# Seating a Binder on a Charged-Rimmed Helical Surface of MoxR3

The target is MoxR3 from Actinomycetes, and the site poses a mixed chemical problem. Its centre is greasy, built from leucine and alanine side chains on neighbouring helices, while its edges carry arginines, acids and a histidine. A binder must bury oily side chains in the middle and also answer the charges around them. The structures and the outcomes described here are all computed; none was measured in an experiment.

Target sequence: MHEDVLHYVVSLANATRHHPQVAVGASPRAELDLVQLSRARALLLGRDYVIPEDVKELATAAVAHRITLRPEMWVRKIAGADVVSELLRRLPVPRISGT

Starting binder sequence: HEEEEDGDEPLYLVLEIRIRRKLGKGKYKYRELTIYIPVSPSEVEDFIKLLKKLAKIIAEKKEKDKELFKEFRFYFKPADEEEEEEEEEEQ

Co-folded model of the target and the binder:
Amino acid sequence: MHEDVLHYVVSLANATRHHPQVAVGASPRAELDLVQLSRARALLLGRDYVIPEDVKELATAAVAHRITLRPEMWVRKIAGADVVSELLRRLPVPRISGT
Amino acid sequence: HEEEEDGDEPLYLVLEIRIRRKLGKGKYKYRELTIYIPVSPSEVEDFIKLLKKLAKIIAEKKEKDKELFKEFRFYFKPADEEEEEEEEEEQ
């Protein structure tokens, strides 16, 4: 896997750990699982490498159930998927290059 | 109140993908990937939804390309202490 894509996954998990609405962020296991599932998507799409889109398409489904929101958020009906979606919009997306 | 399911052994989701990719001139490139993901029983439905997203990629392929997919299979099994082995044999 390209180093920049791995850093993107780690950055997402770190962002969940530091998000003000999150009590317990994504674990390192969640990072590894997202990496492996992203590899599966890339393979199914005919690629031998992962791109940021592979991560973005799976991140909500793979990560949203692996974070715990602060109780105040439960009352506001905010879900883990809302947090992950917000983070995907805000985080810098690495540019994958062949160089 | 009833205690949550907290002591259950995790399951392993095993996902197996084997495909043949056309290179042209009647030649193919063989690719395979096997993934092991520890999954708690409460997470099974979440992972089934994710697996359906992956399967949809195959379902949306053109018919001629679908024949290149030899295997897209998943199953859940009890967690095992034999999780990662160095299976490389020096040839």
């Amino acid at each position: 896997m390209h180093e920049d894509v791995l850093h993107y996954v780690v950055s997402l998990a770190n962002a969940t750990r530091h998000h003000p609405q999150v009590a317990v962020g994504a674990s390192p296991r969640a990072e590894l699982d997202l990496v492996q599932l992203s590899r599966a998507r890339a393979l199914l799409l005919g690629r031998d490498y992962v791109i940021p889109e592979d991560v973005k398409e799976l991140a909500t489904a793979a990560v949203a159930h692996r974070i715990t929101l602060r109780p105040e958020m439960w009352v506001r009906k905010i879900a883990g998927a809302d947090v992950v979606s917000e983070l995907l919009r805000r985080l810098p997306v690495p540019r994958i290059s062949g160089t | 109140h009833e205690e949550e399911e907290d002591g259950d052994e995790p399951l392993y989701l095993v996902l197996e993908i084997r495909i043949r990719r056309k290179l042209g001139k009647g030649k193919y490139k063989y690719r395979e990937l096997t993934i092991y993901i520890p999954v708690s029983p409460s997470e099974v439905e979440d992972f089934i939804k994710l697996l359906k997203k992956l399967a949809k990629i195959i379902a949306e392929k053109k018919e001629k390309d679908k024949e290149l997919f030899k295997e897209f299979r998943f199953y859940f099994k009890p967690a095992d202490e034999e999780e990662e082995e160095e299976e490389e044999e020096e040839q």

The starting design was a 91-residue minibinder that met the target with three strands and a helix. On strands 1 and 2, the binder's I17, I19, L33, I35 and I37 lay along the target helix containing D33, L37, A40 and L43. On the binder's helix 1, L50, L54, I57 and I58 covered the target's L44, L58 and nearby residues. Charged binder residues worked at the rim: K29 and R31 paired with the target's D48, and E43 with its R66. Each trial below was compared with the working design, meaning the best version so far.

## 1. Trial 1: L54W

L54W, when placed in the working design, was predicted to shift binding to the target unfavorably, so L54 stayed. This residue sits mid-helix on the binder, where leucine packed against the target's R41, L44 and L58. Tryptophan kept those contacts and added A40, but the binder's E43, D46 and F47 all lost their contacts with the target's H65. A likely reason is that the much larger ring fitted this spot only at a cost to its surroundings.

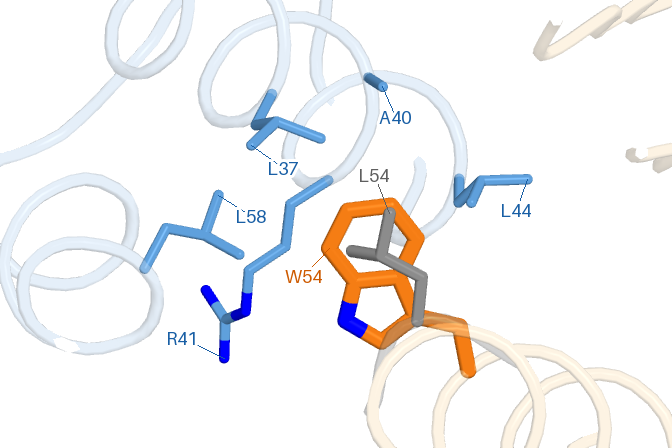
Close-up of L54W, with the old side chain in gray, the new one in orange and the target's L37, A40, R41, L44 and L58 in blue. The close-ups each come from a single predicted structure, whose polar contacts are dashed; the description keeps to bonds found in a majority of the models.

## 2. Trial 2: E9R

The E9R change seemed, by prediction, to help, and it was carried forward. Position 9 lies in a loop near the start of the binder. The glutamate had no steady contact with the target, whereas the arginine came close to the target's R66, which carries the same positive charge. Like charges repel, so this contact does not explain the gain. The result is better treated as an observation than as a rule about charge.

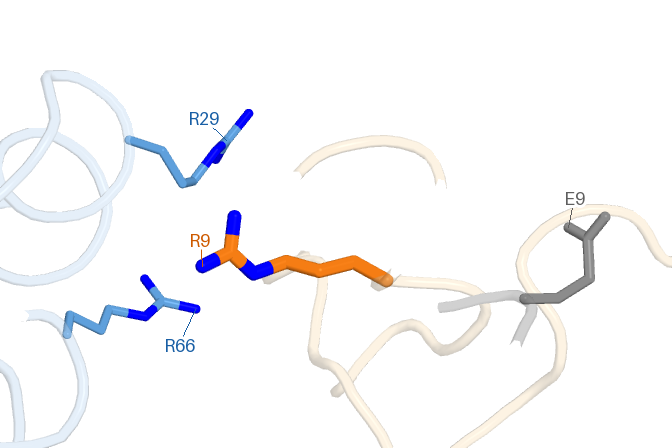
Close-up of E9R with the old binder laid onto the new pose, showing the target's R29 and R66.

## 3. Trial 3: L54I

Given L54I, the variant was expected to fall short of the working design in binding the target, and L54 was kept again. Isoleucine is as oily as leucine and about the same size, but it branches closer to the backbone. It held on to the target's R41 and L44 yet exchanged L58 for L45. As with tryptophan, the binder's contacts with H65 were disturbed. The shape of the side chain, and not only its greasiness, probably matters here.

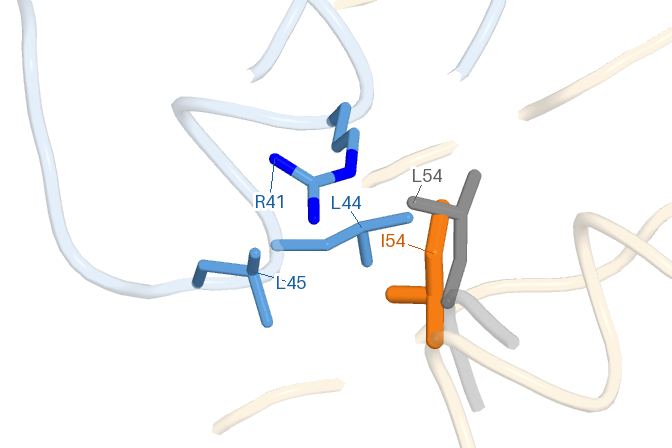
Close-up of L54I with the old binder laid onto the new pose, showing the target's R41, L44 and L45.

## 4. Trial 4: I19V + L50V + F72L

I19V + L50V + F72L, when placed together in the working design, were predicted to shift binding favorably, and all three were carried forward. On strand 1, V19 still touched the target's L43. On helix 1, V50 kept L37, A61 and A62 but gave up L58, which the binder's K53 now covered. On strand 3, L72 lost the phenylalanine's contact with L44, while the side chain of neighbouring K70 gained a hydrogen bond to L44's backbone. Smaller oily side chains may have let the binder settle better, but the trial cannot say which substitution mattered.

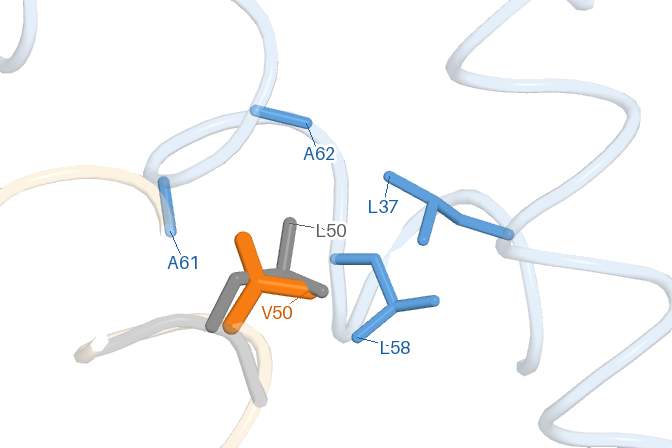
Close-up of L50V, showing the target's L37, L58, A61 and A62.

## 5. Trial 5: G7A

The G7A change seemed, in the prediction, to do nothing, and the working design kept its glycine. Position 7 is in the binder's opening loop, and neither residue made steady contact with the target. Adding a single methyl group away from the interface would be expected to matter little.

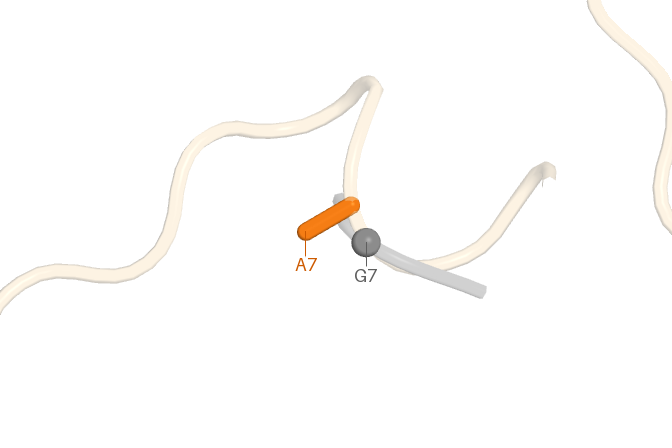
Close-up of G7A, with no target residue near enough to be drawn.

## 6. Trial 6: Y30I

Given Y30I, the variant was expected to equal the working design in binding the target, and Y30 was retained. This strand 2 residue had no steady contact with the target before or after the substitution. Next to it, however, the binder's K29 lost its salt bridge with the target's D48. That the prediction held level suggests this salt bridge contributes little.

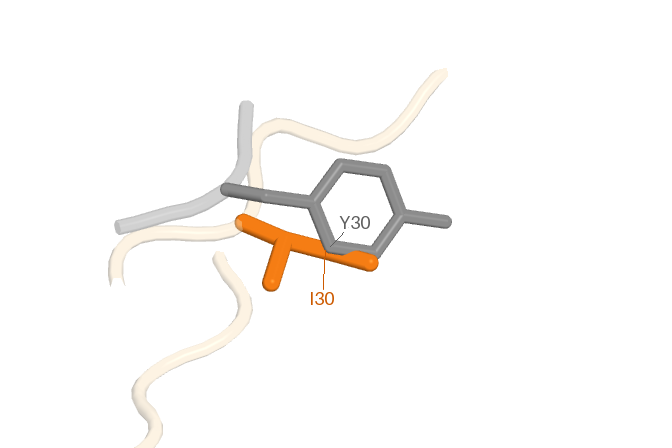
Close-up of Y30I, with no target residue near enough to be drawn.

## 7. Trial 7: K61Q

K61Q, when placed in the working design, was predicted to leave binding where it was, so the lysine remained. Position 61 is in a binder loop. In the starting design its side chain had bonded to the backbone of the target's L44, but that contact had already gone with the substitutions of trial 4. Removing the positive charge therefore took no steady contact away.

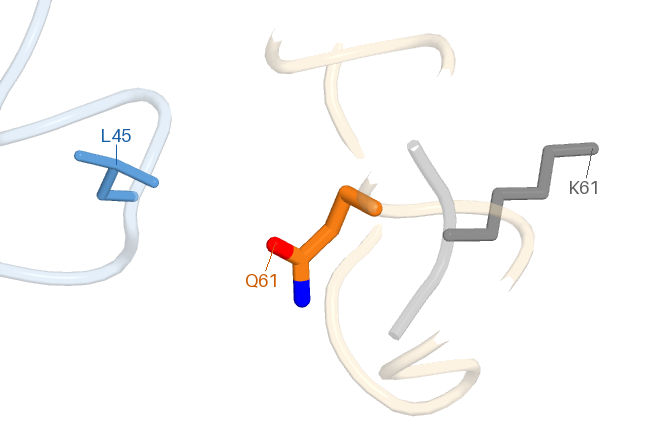
Close-up of K61Q, showing the target's L45.

## 8. Trial 8: S42A

The S42A change seemed, by prediction, to do nothing, and serine stayed in place. S42 is on the binder's helix 1, but neither it nor the alanine made steady contact with the target. A small polar group was exchanged for a small nonpolar one where the target was not close enough to respond.

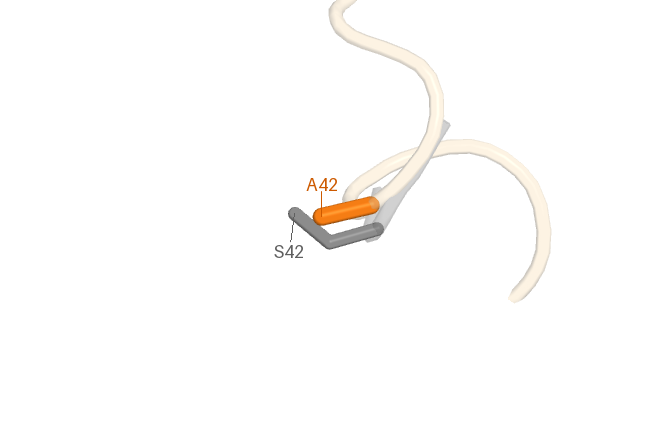
Close-up of S42A, with no target residue near enough to be drawn.

## 9. Trial 9: E43V + D46E + L68E

Given E43V + D46E + L68E, the variant was expected to fall short of the working design in binding the target, and none was kept. On helix 1, E43 had bonded to the target's H65 and formed a salt bridge with its R66; V43 only packed against H65. E46 still touched H65, as the aspartate had. On strand 3, E68 lost contact with the target's G46. Valine cannot replace a negative charge facing R66, which is a plausible part of the loss, though the three substitutions were not separated.

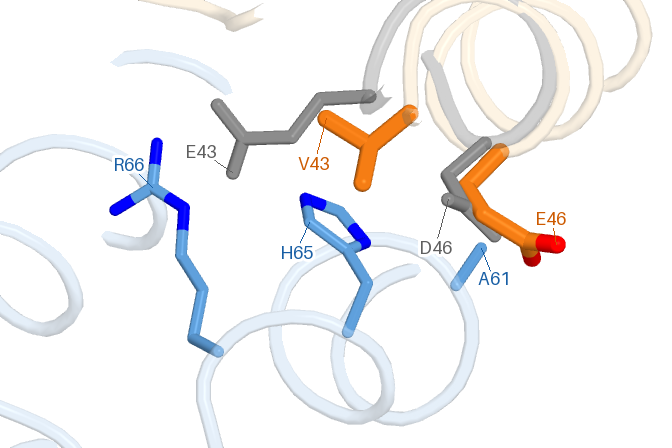
Close-up of E43V and D46E, showing the target's A61, H65 and R66.

## 10. Trial 10: K29Y

K29Y, when placed in the working design, was predicted to leave binding to the target unchanged, and K29 was retained. This strand 2 lysine paired with the target's D48. Tyrosine gave up that salt bridge for slight contacts with L43, R47 and D48. The even result agrees with trial 6, where the same salt bridge disappeared without a predicted penalty.

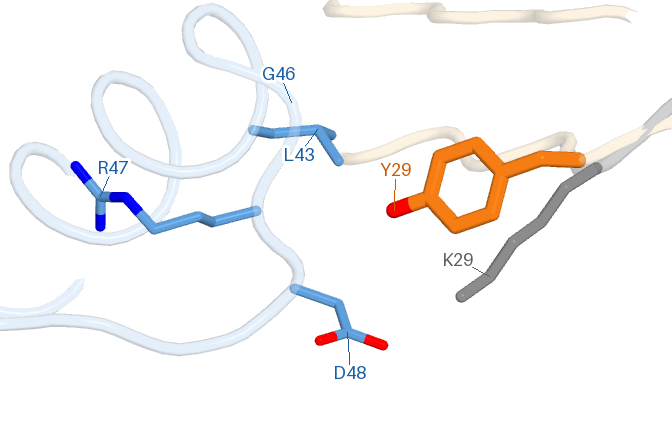
Close-up of K29Y, showing the target's L43, G46, R47 and D48.

## 11. Trial 11: K27S + I35V + K53M

The K27S + I35V + K53M change seemed, as modelled, to do nothing, and the working design stood. Position 27 on strand 2 had no steady contact with the target either way. V35, on the same strand, still packed against the target's Q36, and on helix 1, M53 still packed against L58. The main contacts at these positions survived, which fits the level result, although small opposing effects could be hidden in a triple substitution.

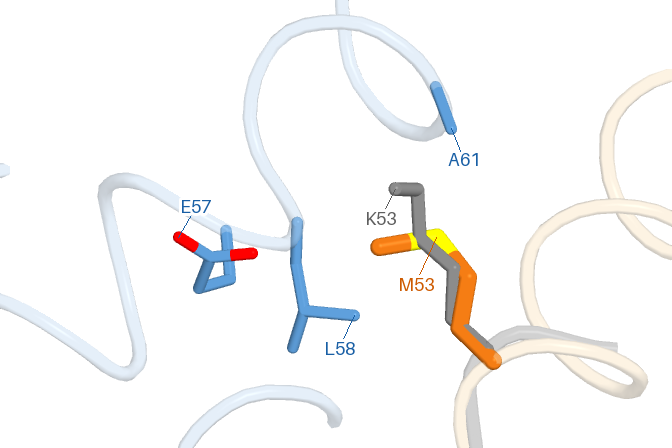
Close-up of K53M, showing the target's E57, L58 and A61.

## 12. Trial 12: R9Q + I37K + V50W

Given R9Q + I37K + V50W, the variant was expected to fall far short of the working design in binding the target, and it was set aside. Q9 no longer reached toward the target's R66. On strand 2, K37 gained a salt bridge with D33 but also sat near the positive charges of R29 and R66. On helix 1, W50 lost V50's contacts with A61 and A62. Like-charge repulsion and excess bulk are both reasonable suspects, but the trial does not apportion the large loss.

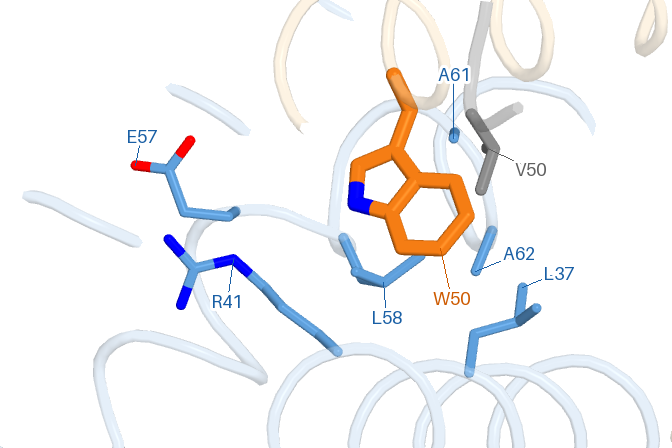
Close-up of V50W, showing the target's L37, R41, E57, L58, A61 and A62.

## 13. Trial 13: E32D + P38S + L54A

E32D + P38S + L54A, when placed in the working design, were predicted to shift binding strongly in the unfavorable direction, and none was carried forward. On strand 2, D32 made the same slight contact with the target's L43 as E32 had. S38 still packed against R29 and kept its backbone hydrogen bond to R66. The clear change was on helix 1, where A54 retained only a faint touch on L44. Lost oily bulk at 54 is the likeliest reason, though it was not tested alone.

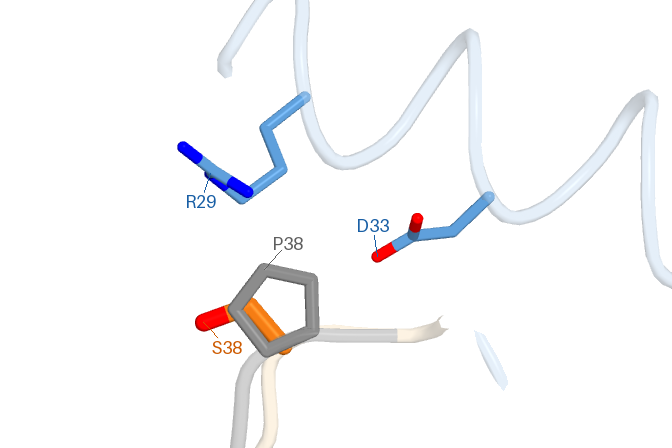
Close-up of P38S, showing the target's R29 and D33.

## 14. Trial 14: R9Y + I35F + F47Y

The R9Y + I35F + F47Y change seemed, in the prediction, to hurt, so the working design was unchanged. Y9 made only slight contact with the target's R29 and R66. On strand 2, F35 reached R39 and A40 as well as Q36, while the binder's L33 lost those first two. On helix 1, Y47 gained hydrogen bonds to D33 and R66. New contacts were thus plentiful, and they do not explain the poorer result. Counting interactions is no substitute for judging the whole fit.

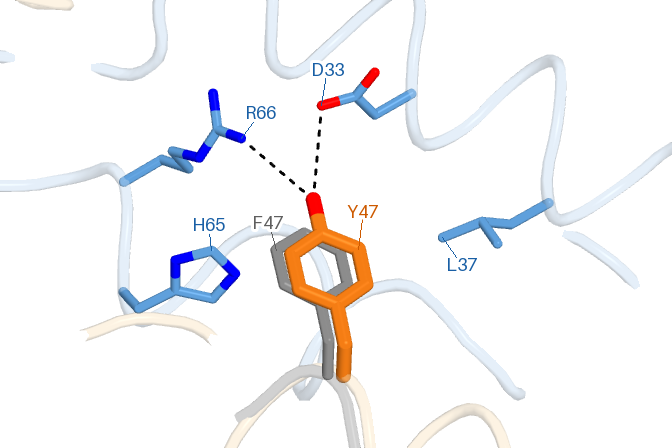
Close-up of F47Y, showing the target's D33, L37, H65 and R66.

## 15. Trial 15: I17V

Given I17V, the variant was expected to equal the working design in binding the target, and isoleucine stayed. On strand 1, V17 packed against the same target residues as I17: A40, L43 and L44. Valine is slightly smaller but just as nonpolar, which probably suffices here.

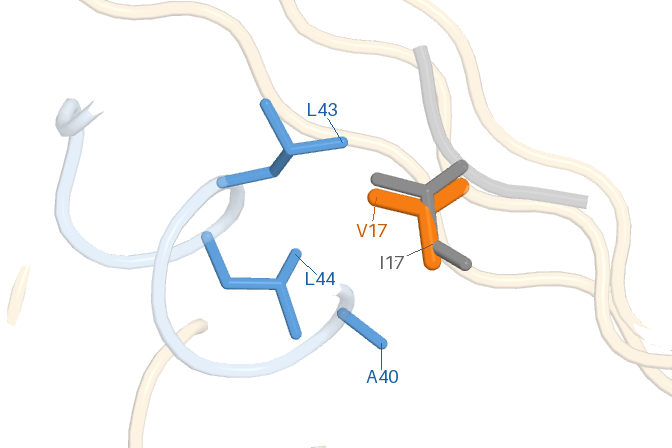
Close-up of I17V, showing the target's A40, L43 and L44.

## 16. Trial 16: K53L

K53L, when placed in the working design, was predicted to leave binding to the target where it was, and K53 was kept. This helix 1 residue packed against the target's L58 as lysine and did so again as leucine. The carbon chain of lysine can cover an oily neighbour too, so the charge appears to matter little at this position.

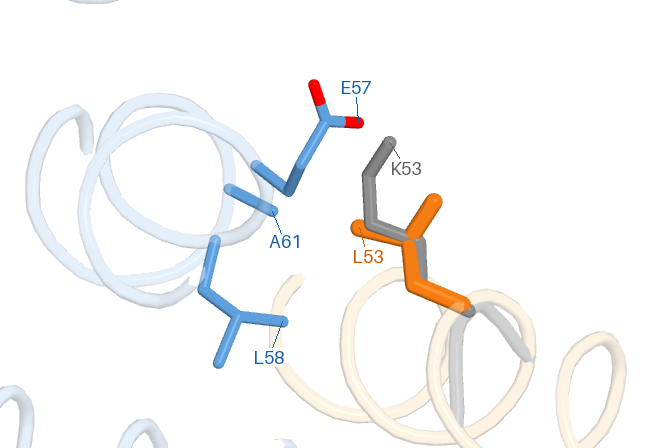
Close-up of K53L, showing the target's E57, L58 and A61.

## 17. Trial 17: I17T + R31E + D46N

The I17T + R31E + D46N change seemed, by prediction, to hurt badly, and the working design was retained. I17 had packed against the target's A40, L43 and L44; R31 on strand 2 had paired with D48; and D46 on helix 1 had touched H65. The model gave no placement reliable enough to read the new contacts. Reversing the charge at 31 would set a negative group against the target's negative D48, a likely contributor, but the shares of the three remain unknown.

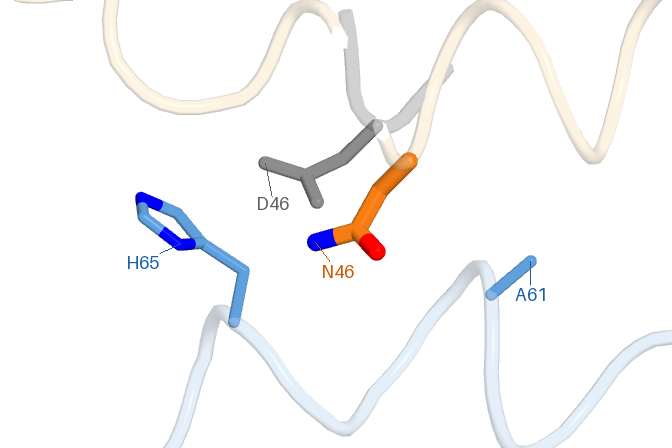
Close-up of D46N, showing the target's A61 and H65.

## The final design

The best design overall was the working design left after trial 4: the starting binder with E9R + I19V + L50V + F72L. It was predicted to bind better than the start, and its modelled interface was confident.

Final binder sequence: HEEEEDGDRPLYLVLEIRVRRKLGKGKYKYRELTIYIPVSPSEVEDFIKVLKKLAKIIAEKKEKDKELFKELRFYFKPADEEEEEEEEEEQ

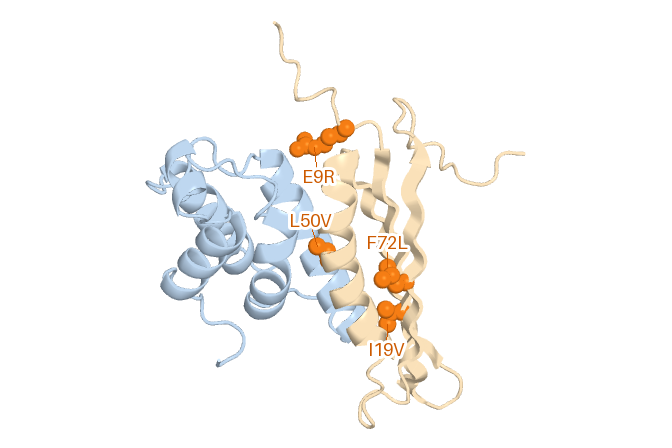
The whole final complex, with the target in pale blue, the binder in pale orange and the side chains that differ from the start as orange spheres.

## What this target wants from a binder

The predictions favor a nonpolar core on the binder. Position 54 is the most clearly defined: leucine outdid both tryptophan and isoleucine in single substitutions, and alanine appeared in a trio that failed badly. Position 17 accepts isoleucine or valine against the target's A40, L43 and L44, whereas threonine appeared only in a heavily penalized trio. Valine at 19 and 50 belongs to the favored combination, though its separate worth is unproven. Tryptophan at 50 and lysine at 37 are best avoided, with the caution that they were tried together.

At the rim, the predictions favor keeping E43 opposite the target's H65 and R66, and R31 opposite its D48. Both were replaced only within losing groups, so the evidence is suggestive. K29 also pairs with D48, yet that link looks dispensable. Position 53 tolerates lysine or leucine, and methionine within a neutral trio, so covering L58 seems to matter more than charge. Arginine at 9 is favored over glutamate, for reasons the contacts leave open.

Positions 7, 30, 42 and 61 tolerated the substitutions tried, which makes them poor places to seek gains in binding. The broader lesson is to match the oily centre in size and shape, to keep opposite charges facing each other at the edge, and to distrust a new contact until the whole interface has been weighed.